# Mutations in a nanobody against an Allomuricauda maritima arabinanase C-terminal domain-containing protein

Target sequence: MYIEYMMRLYLAICKYLRALVQIRIYSKALIPLSIYFLLISCNSDEKQLIGKWKTLSIESERGNEIKDVDSDDYYQFNNDGTYMNSFQNSTYIGNWKLDKKSKKIELEYGLATFKGNYRLLQDSLFLELDKYILQRKDSVLGKILIKLEKN

Starting nanobody (VHH) sequence: QVQLVESGGGVVQTGDSLMLSCTVSGHTSKIALSGWFRQTPRKQREFVAAIFKLGDFTIYGNSVKGRFTVSRDNAKNMVYLRMNSLKPEDTAVYFCAVANVVTGDLTNPEQYNYWGQGTQVTVSS

Folding the sequences together gives this model.
Amino acid sequence: MYIEYMMRLYLAICKYLRALVQIRIYSKALIPLSIYFLLISCNSDEKQLIGKWKTLSIESERGNEIKDVDSDDYYQFNNDGTYMNSFQNSTYIGNWKLDKKSKKIELEYGLATFKGNYRLLQDSLFLELDKYILQRKDSVLGKILIKLEKN
Amino acid sequence: QVQLVESGGGVVQTGDSLMLSCTVSGHTSKIALSGWFRQTPRKQREFVAAIFKLGDFTIYGNSVKGRFTVSRDNAKNMVYLRMNSLKPEDTAVYFCAVANVVTGDLTNPEQYNYWGQGTQVTVSS
Repeated sequence: MYIEYMMRLYLAICKYLRALVQIRIYSKALIPLSIYFLLISCNSDEKQLIGKWKTLSIESERGNEIKDVDSDDYYQFNNDGTYMNSFQNSTYIGNWKLDKKSKKIELEYGLATFKGNYRLLQDSLFLELDKYILQRKDSVLGKILIKLEKN
Repeated sequence: QVQLVESGGGVVQTGDSLMLSCTVSGHTSKIALSGWFRQTPRKQREFVAAIFKLGDFTIYGNSVKGRFTVSRDNAKNMVYLRMNSLKPEDTAVYFCAVANVVTGDLTNPEQYNYWGQGTQVTVSS
């Protein structure tokens, strides 16, 4: 009861602070240091990432190719550092890691590790992953762009 | 249930090229990973190459990297292995395999749900 109330209050404060940052970015207003520290605590990217994300689109940068996605396609990011990707009835299970400082994500599928950029924007997640021949990580063939939406 | 049938094996000379095909039939909609393994009588089954449904990403065993190319044709339910610059060491029975779930260790044969019967490739000196 008390813990549930505290959690609801905490989530409401984090939601409000995120809204203020978006307004201030728009208005070029400075953010006080104290609000900045609260935002670091509220806006843990790992915490926001955890959960189920509907896959909206997968695009290849090189050919502007749009991969067909099923309405049931999703990513699930787990607190234990694992993830699951359901793509066209196929299942991929691996490990994920974020670097909040550089806004980098790593997705591991067995021997394959996919690195790239992520952007979290409320209930939207954008992944820009390097496409390359896995044994030649220095030979990037382009990027795969994945758009996701929180369920 | 999934059935796999390899074809295109045979006897070739050192330096030749050969393309193996794998016809995949049955309930193919869940296939997430398609791969090639090879086996000689004296050695364990060796990982050769694999291709993901997601993104068509490829991975190669160290002994074939740069010489072999794995590909697939989803419309035809075919998986291919193009083998260039063949060496006597490439002599083996080649197996096609598929997996419905990718769990991380692509080189472990236990990750693959269905296997073909194999096709013999012999490279003469």

The target was the extracellular endo-alpha-(1->5)-L-arabinanase C-terminal domain-containing protein of Allomuricauda maritima, possibly a single domain of it. The site lay mostly on its strands. The starting binder's CDR1 and CDR3 made backbone hydrogen bonds along target Ser90 to Ile93, while CDR2 lay against target Phe87, Tyr92, Tyr109 and Phe114.

Every structure and binding outcome here was computed, and none was measured. Numbering runs sequentially along each chain and follows no antibody scheme. Each mutant was built on and compared with the reference, meaning the best design up to that point.

## G55F

Binder Gly55, in CDR2, only grazed target Lys131 and Ile144. The predicted verdict on G55F was greatly improved binding, and the mutant became the reference.

Phe55 settled against target Ile58, Phe114, Ile144 and Ile146, and its backbone hydrogen-bonded to target Lys131. Binder Phe57 gave up target Ile144 and gained Ala112. The new ring probably covered a hydrophobic patch that glycine, with no side chain, had left open.

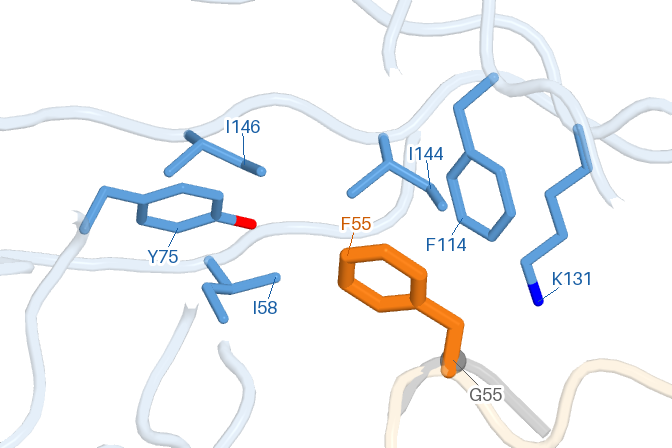
G55F near target Ile58, Phe114, Ile144 and Ile146, with the old side chain gray, the new one orange and target residues blue. Dashes in these pictures mark polar contacts in a single prediction; some don't hold up in repeat predictions, and the text doesn't count them.

## K53S, T58V and G104P

In CDR2, Lys53 lay against target Phe87 and hydrogen-bonded to Gln88, Ser90 and Tyr92, while Thr58 had no stable contact. CDR3's Gly104 skimmed target Gly110. With these mutations applied, binding was predicted to drop sharply.

Ser53 lost those hydrogen bonds, and Val58 and Pro104 made only faint contacts. Binder Lys30 also lost its bond to target Ser90. Serine was plausibly too short to replace lysine, though its effect was not isolated.

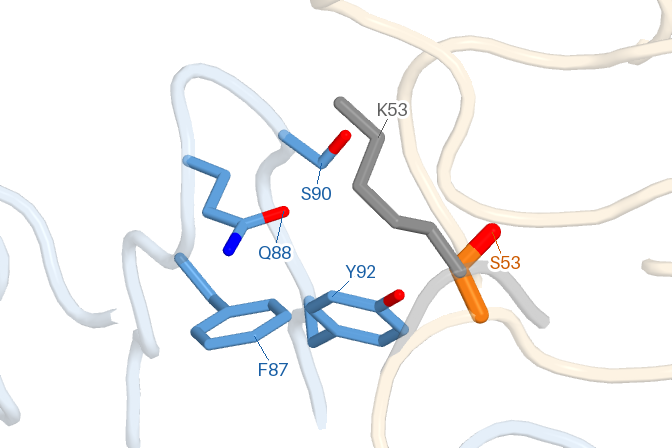
K53S with target Phe87, Gln88, Ser90 and Tyr92.

## L54S, F57P and N100K

In CDR2, Leu54 rested on target Phe87 and Tyr92, and Phe57 on target Ala112, Phe114 and Ile133. CDR3's Asn100 brushed target Thr91. This mutant was predicted to bind far worse.

It could not be placed reliably, so its contacts were unknown. Serine and proline would have removed much of CDR2's hydrophobic surface, and proline may also have distorted the loop.

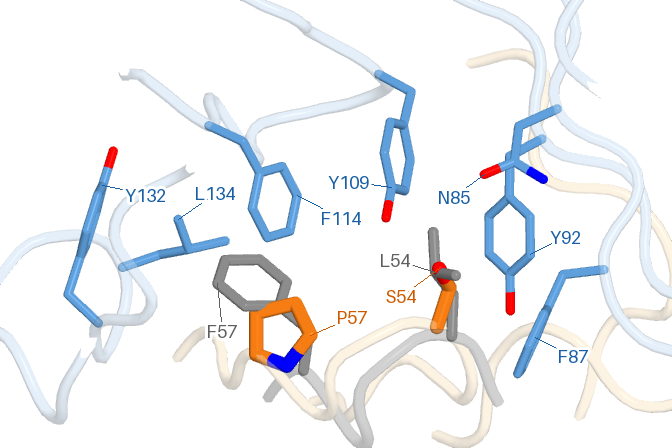
L54S and F57P with target Phe87, Tyr92, Tyr109 and Phe114.

## F57W, I59V, G104P and D105R

Binder Phe57 lay on target Ala112, Phe114 and Ile133. Ile59 and Gly104 lightly touched target Ala112 and Gly110 respectively, and Asp105 had no lasting partner. The computed verdict was improved binding, and the whole set entered the reference.

Trp57 spanned target Phe114 and Leu129 and hydrogen-bonded to the Asp130 backbone. Val59 met target Leu111 and Ala112, Pro104 met target Gly94 and formed a backbone bond with Gly110, and Arg105 stayed free. Tryptophan's larger ring and NH donor may have helped, but the credit could not be divided. G104P had now appeared in both a gain and a loss.

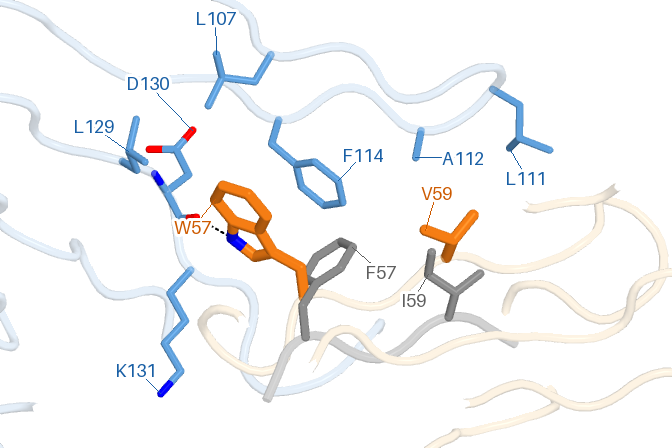
F57W and I59V with target Leu111, Ala112, Phe114, Leu129 and Asp130.

## S29L

Ser29, in CDR1, sat at the fringe of target Gln88, Asn89 and Ser90. With S29L applied, predicted binding stayed flat, and the reference was kept.

Leu29 made the same faint contacts. This polar edge apparently offered leucine nowhere to bury itself.

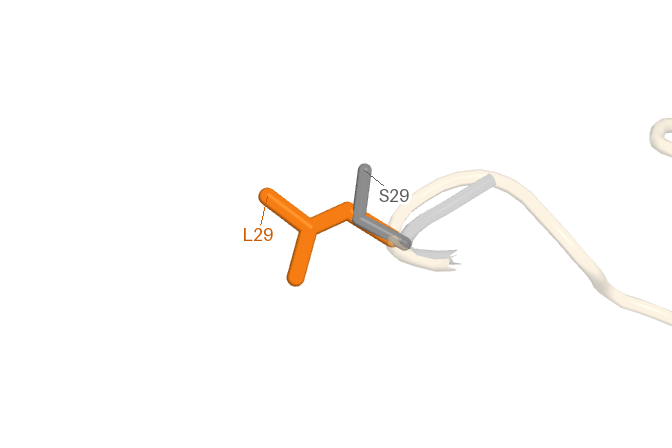
S29L, with no target residue near enough to be drawn.

## F52L, K53W and V101T

CDR2's Phe52 sat among target Tyr92, Tyr109 and Phe114, and Lys53 hydrogen-bonded to target Gln88 and Ser90. CDR3's Val101 lay on target Thr91 and Ile93. The mutant was modelled as a much poorer binder.

Leu52 held only target Tyr109, Trp53 lost the hydrogen bonds, and Thr101 kept valine's contacts. The CDR2 changes were therefore the likelier cause: leucine covered less of the aromatic cluster, and tryptophan lacked lysine's flexible reach.

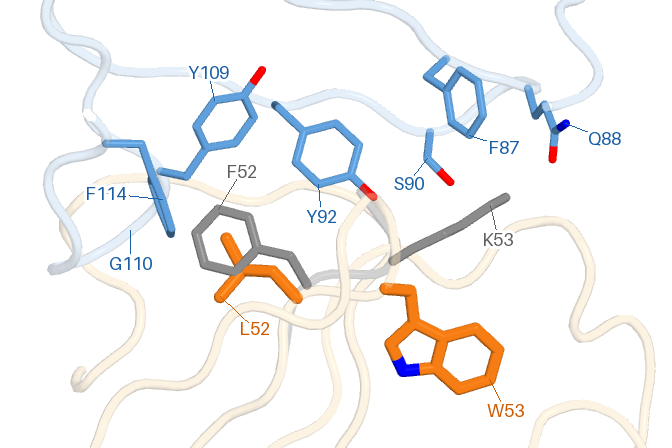
F52L and K53W with target Gln88, Ser90, Tyr92, Tyr109 and Phe114.

## L54I, F55G and W57G

Binder Leu54 contacted target Phe87 and Tyr92. Phe55 covered target Ile58, Ile144 and Ile146, and Trp57 engaged target Phe114, Leu129 and Asp130. The predicted verdict was greatly reduced binding.

Ile54 preserved leucine's contacts and added target Tyr109, but both glycines were left nearly without partners. Removing the rings probably uncovered the hydrophobic patch, in keeping with the earlier result for G55F alone.

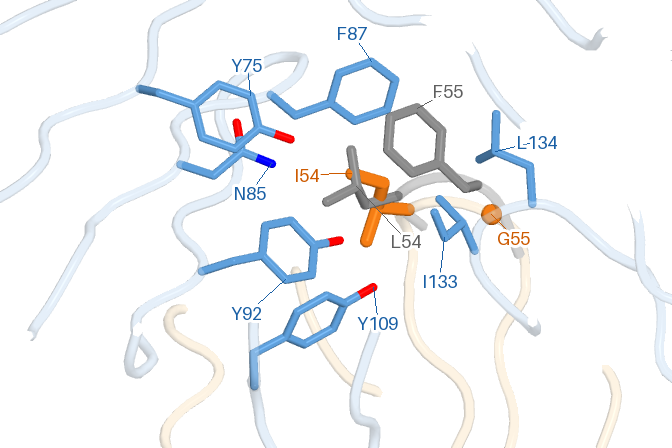
L54I and F55G with target Tyr75, Phe87, Tyr92 and Tyr109.

## F52L, F55L and T107I

Binder Phe52 touched target Tyr92, Tyr109 and Phe114, and Phe55 touched target Ile58, Ile144 and Ile146. CDR3's Thr107 leaned on target Leu111. Applying these mutations lowered predicted binding steeply.

Leu52 retained only target Tyr92. Leu55 kept target Ile144 but traded the other isoleucines for Lys67 and Tyr132, while Ile107 stayed on target Leu111. Hydrophobicity alone seemed insufficient in CDR2, where broad, flat rings may have fitted better.

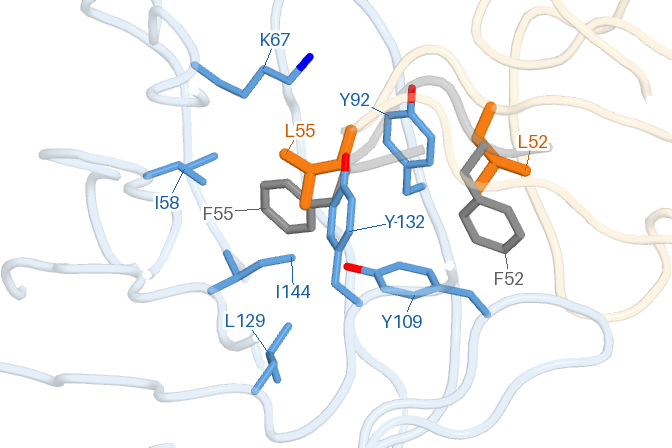
F55L and F52L with target Ile58, Lys67, Tyr92, Tyr109, Tyr132 and Ile144.

## S29Y

Binder Ser29 had only glancing contact with target Gln88 to Ser90. The S29Y mutant was predicted to bind about as well as the reference, and was not adopted.

Tyrosine engaged these residues no more than serine or leucine had, suggesting that this position lay outside the working interface.

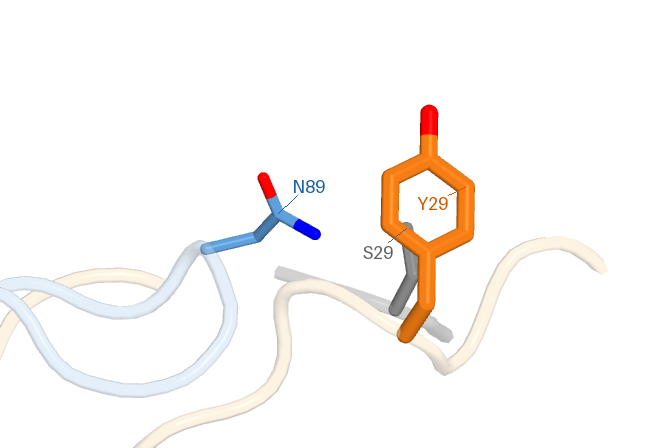
S29Y with target Asn89.

## K30Y, A32F, F52M and L106M

In CDR1, the Lys30 backbone bonded to target Ser90, and Ala32 sat against target Tyr92. Binder Phe52 met the aromatic cluster, and CDR3's Leu106 met target Tyr109. The computed verdict was much weaker binding.

No trustworthy binding mode emerged. Phenylalanine may have been too large for alanine's place, and methionine removed the ring at position 52, but neither explanation was tested separately.

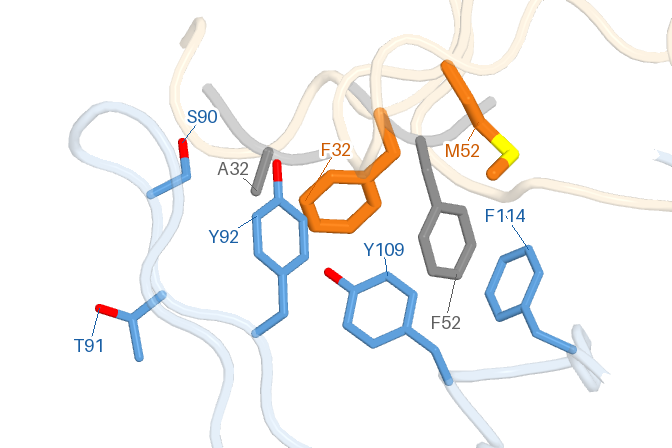
F52M and A32F with target Ser90, Thr91, Tyr92, Tyr109 and Phe114.

## F52I, L54Y and W57V

Binder Phe52 and Leu54 together covered target Phe87, Tyr92, Tyr109 and Phe114, while Trp57 reached target Phe114, Leu129 and Asp130. With these mutations, binding was expected to fall a long way.

The binder shifted. Tyr54 spread across those aromatic residues and hydrogen-bonded to target Tyr75, but Ile52 kept only target Tyr92 and Val57 only target Phe114. A well-connected new ring apparently could not offset the rings lost on either side, and may itself have forced the shift.

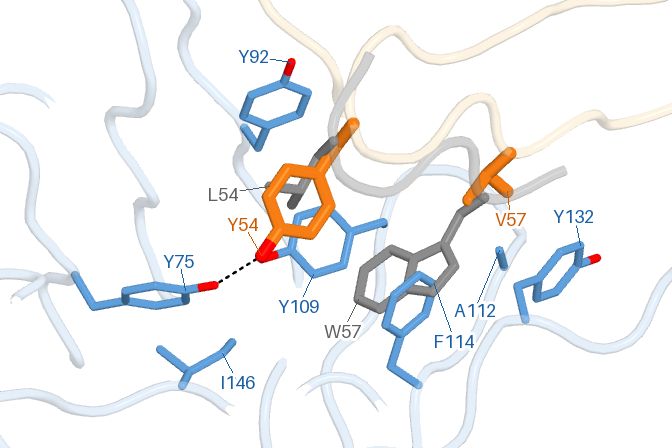
L54Y and W57V with target Tyr75, Tyr92, Tyr109 and Phe114.

## K30T, A32I, T103F and T107M

Binder Lys30 and Ala32 contacted target Ser90 and Tyr92 respectively. In CDR3, Thr103 grazed target Ile93 and Tyr109, and Thr107 touched target Leu111. The mutant was predicted to bind the target far worse.

Its placement was too uncertain to read contacts from. Added bulk at positions 32 and 103 could have held the binder's backbone away from the target strand.

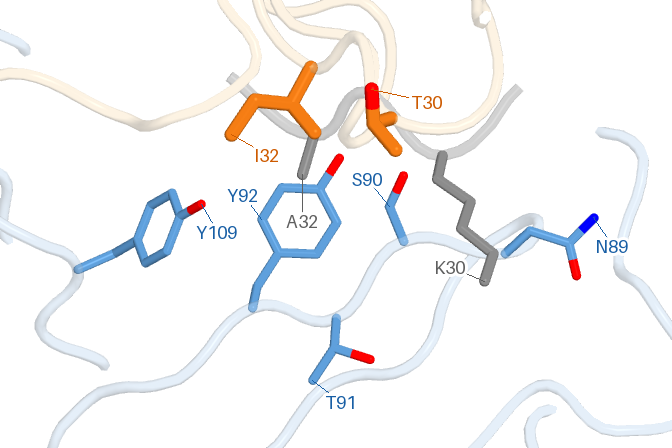
A32I and K30T with target Asn89, Ser90, Thr91 and Tyr92.

## S29L, L33I and T107G

In CDR1, Ser29 skirted target Gln88 to Ser90, and Leu33 had no persistent contact. CDR3's Thr107 rested on target Leu111. The predicted verdict was improved binding, and this mutant became the reference.

Leu29 remained peripheral, Ile33 made no stable contact, and Gly107 only skimmed target Leu111, which binder framework residue Phe47 now reached. Binder Ala32 regained a backbone bond to target Tyr92 and Lys53 returned to target Phe87, though Pro104 lost its bond to target Gly110.

The mutated residues' own contacts did not explain the gain. Since S29L alone had been neutral, L33I or T107G may have let the loops seat better.

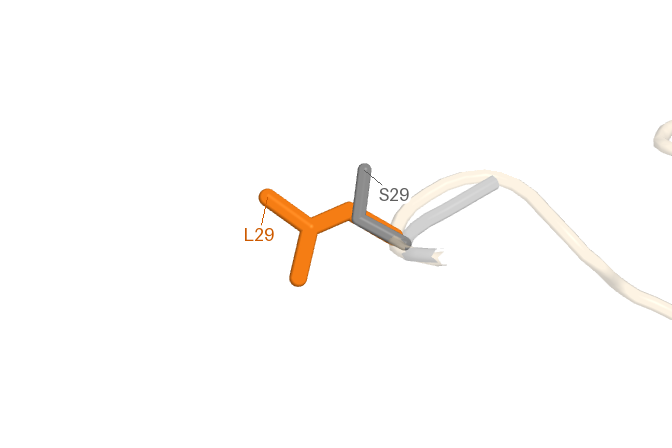
S29L in this mutant, with no target residue within drawing range.

## L54S, F55V, V102F and G107S

Binder Leu54 lay on target Phe87 and Tyr92, and Phe55 on the isoleucine patch. CDR3's Val102 paired its backbone with target Thr91 and Ile93 and touched Tyr92 and Tyr109. Gly107 brushed target Leu111. With this set applied, predicted binding went down sharply.

The model found no dependable arrangement. Smaller CDR2 side chains probably sacrificed packing, while Phe102 may have crowded the backbone pairing.

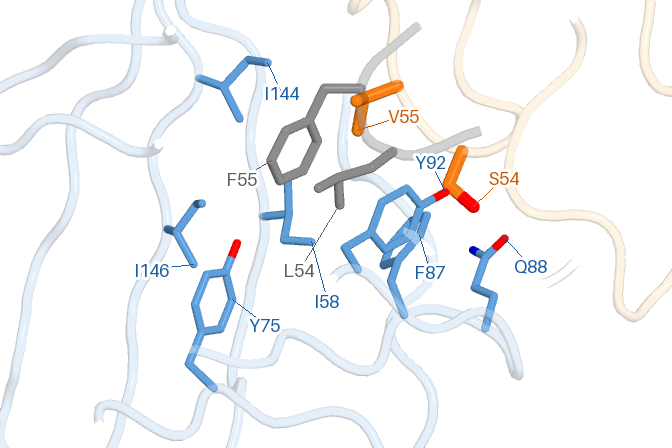
F55V and L54S overlaid on the reference pose, with target Ile58, Phe87, Tyr92, Ile144 and Ile146.

## A32F, L54V, W57I and G107I

Binder Ala32 and Leu54 both touched and hydrogen-bonded to target Tyr92. Trp57 engaged target Phe114, Leu129 and Asp130, and Gly107 lay just within reach of target Leu111. This mutant was computed to bind much more weakly.

Its position on the target was unresolved. As in the other mutants that enlarged Ala32, crowding was plausible, but shrinking residues 54 and 57 could also have been responsible.

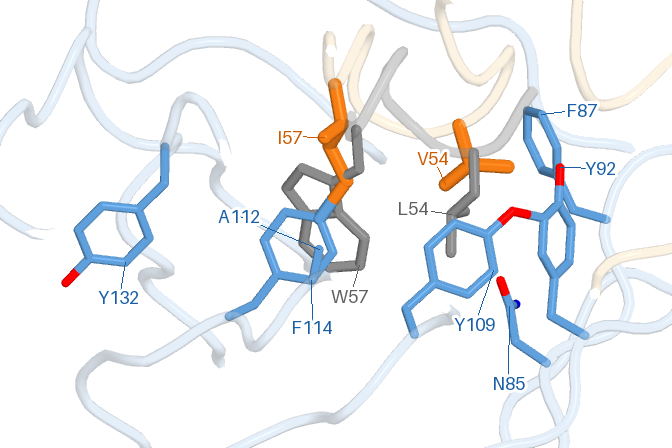
W57I and L54V with target Phe87, Tyr92, Tyr109 and Phe114.

## L29S, W57G and V101I

Binder Leu29 bordered target Gln88 to Ser90, Trp57 held target Phe114, Leu129 and Asp130, and Val101 lay on target Thr91 and Ile93. The modelled verdict was reduced binding.

Ser29 stayed marginal and Ile101 kept valine's partners, whereas Gly57 retained only a trace of contact with target Phe114. The missing tryptophan was the likeliest cause. Binder Phe55 picked up target Leu129, which may explain why the loss was milder than when both rings were removed.

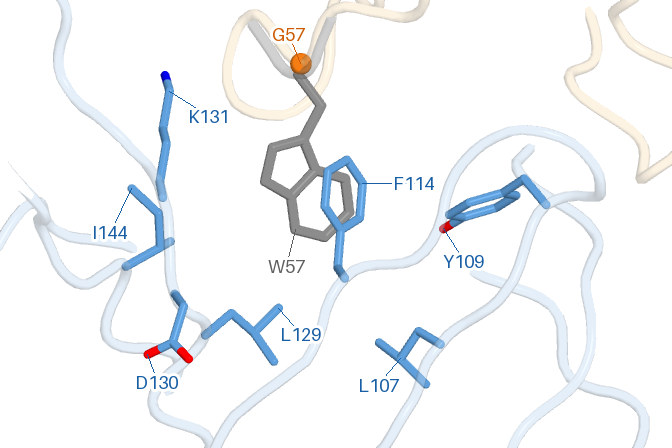
W57G with target Phe114, Leu129, Asp130 and Lys131.

## D56K, N100D, V102P and T103I

CDR2's Asp56 had no regular partner, and binder Asn100 and Thr103 touched the site only lightly. Val102 paired its backbone with target Thr91 and Ile93. Applying these mutations cut predicted binding severely.

The binder adopted a different pose, with Pro102 loosely near target Ser102, Lys103 and Asn117, and Ile103 near target Tyr118 and Arg119. Lys56 and Asp100 found no partners. Proline lacks a backbone NH, so V102P probably broke the strand pairing, although it was never tried alone.

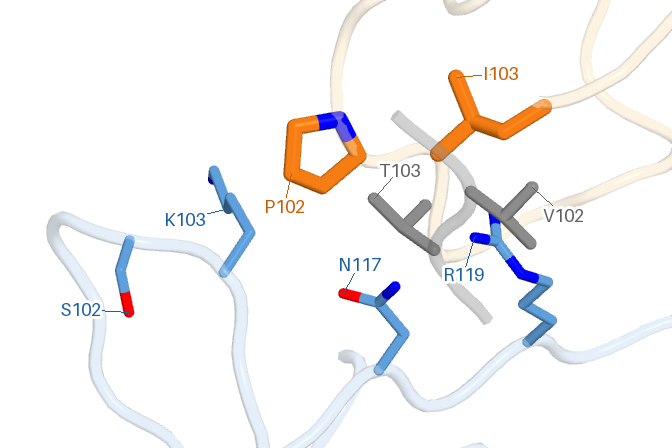
V102P and T103I, with the reference overlaid on the mutant's pose, beside target Ser102, Lys103, Asn117 and Arg119.

## D56N, L106F and G107V

Binder Asp56 made no stable contact, Leu106 lay between target Tyr109 and Leu111, and Gly107 grazed target Leu111. The mutant was predicted to bind worse.

Asn56 remained free, Phe106 exchanged target Leu111 for Ala112, and Val107 pressed on target Leu111. Binder Phe47 lost that leucine, and Trp57 lost target Leu129 and Asp130. Extra CDR3 bulk may have nudged the binder out of its fit.

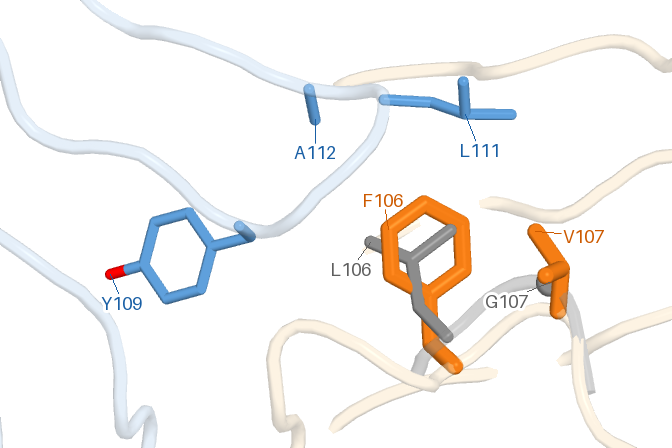
L106F and G107V with target Tyr109, Leu111 and Ala112.

## Final design

The best design came from the S29L, L33I and T107G mutant, which also carried G55F, F57W, I59V, G104P and D105R. It had a confidently modelled interface and was predicted to bind far better than the starting nanobody.

Final sequence: QVQLVESGGGVVQTGDSLMLSCTVSGHTLKIAISGWFRQTPRKQREFVAAIFKLFDWTVYGNSVKGRFTVSRDNAKNMVYLRMNSLKPEDTAVYFCAVANVVTPRLGNPEQYNYWGQGTQVTVSS

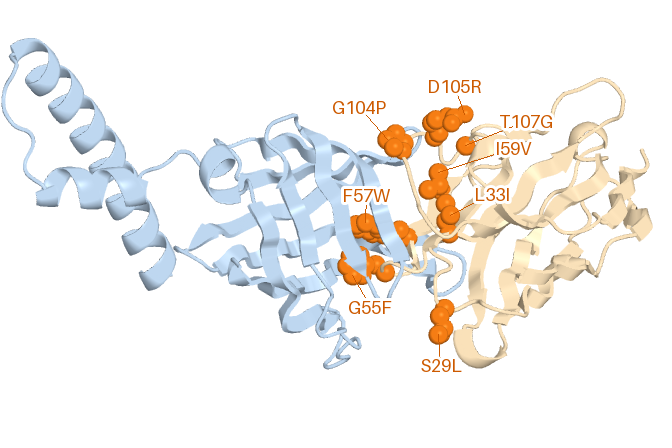
The final complex, with the target pale blue, the binder pale orange and side chains that differ from the start as orange spheres.

## What the predictions favored

The predictions favored large hydrophobic side chains in CDR2. The best-isolated case was binder Phe55 over target Ile58, Ile144 and Ile146. Combined mutants also supported Phe52 against target Tyr92, Tyr109 and Phe114, Leu54 against target Phe87 and Tyr92, and Trp57 against target Phe114, Leu129 and the Asp130 backbone. Binder Lys53 supplied a long hydrogen-bond donor for target Gln88 and Ser90.

They also favored intact backbone bonds from binder residues 30 to 32 and Val102 to target Ser90 through Ile93, with small Ala32 beside target Tyr92. Around target Leu111, the preferred combination was binder Val59, Leu106 and Gly107, with framework Phe47 in contact. Position 29 tolerated serine, leucine or tyrosine.

The changes to avoid, inferred mostly from mutants with several mutations, were removing the rings at binder positions 52, 55 or 57, replacing Lys53, putting a small polar residue at 54, enlarging Ala32, placing proline or phenylalanine at 102, and adding bulk at 106 and 107 together.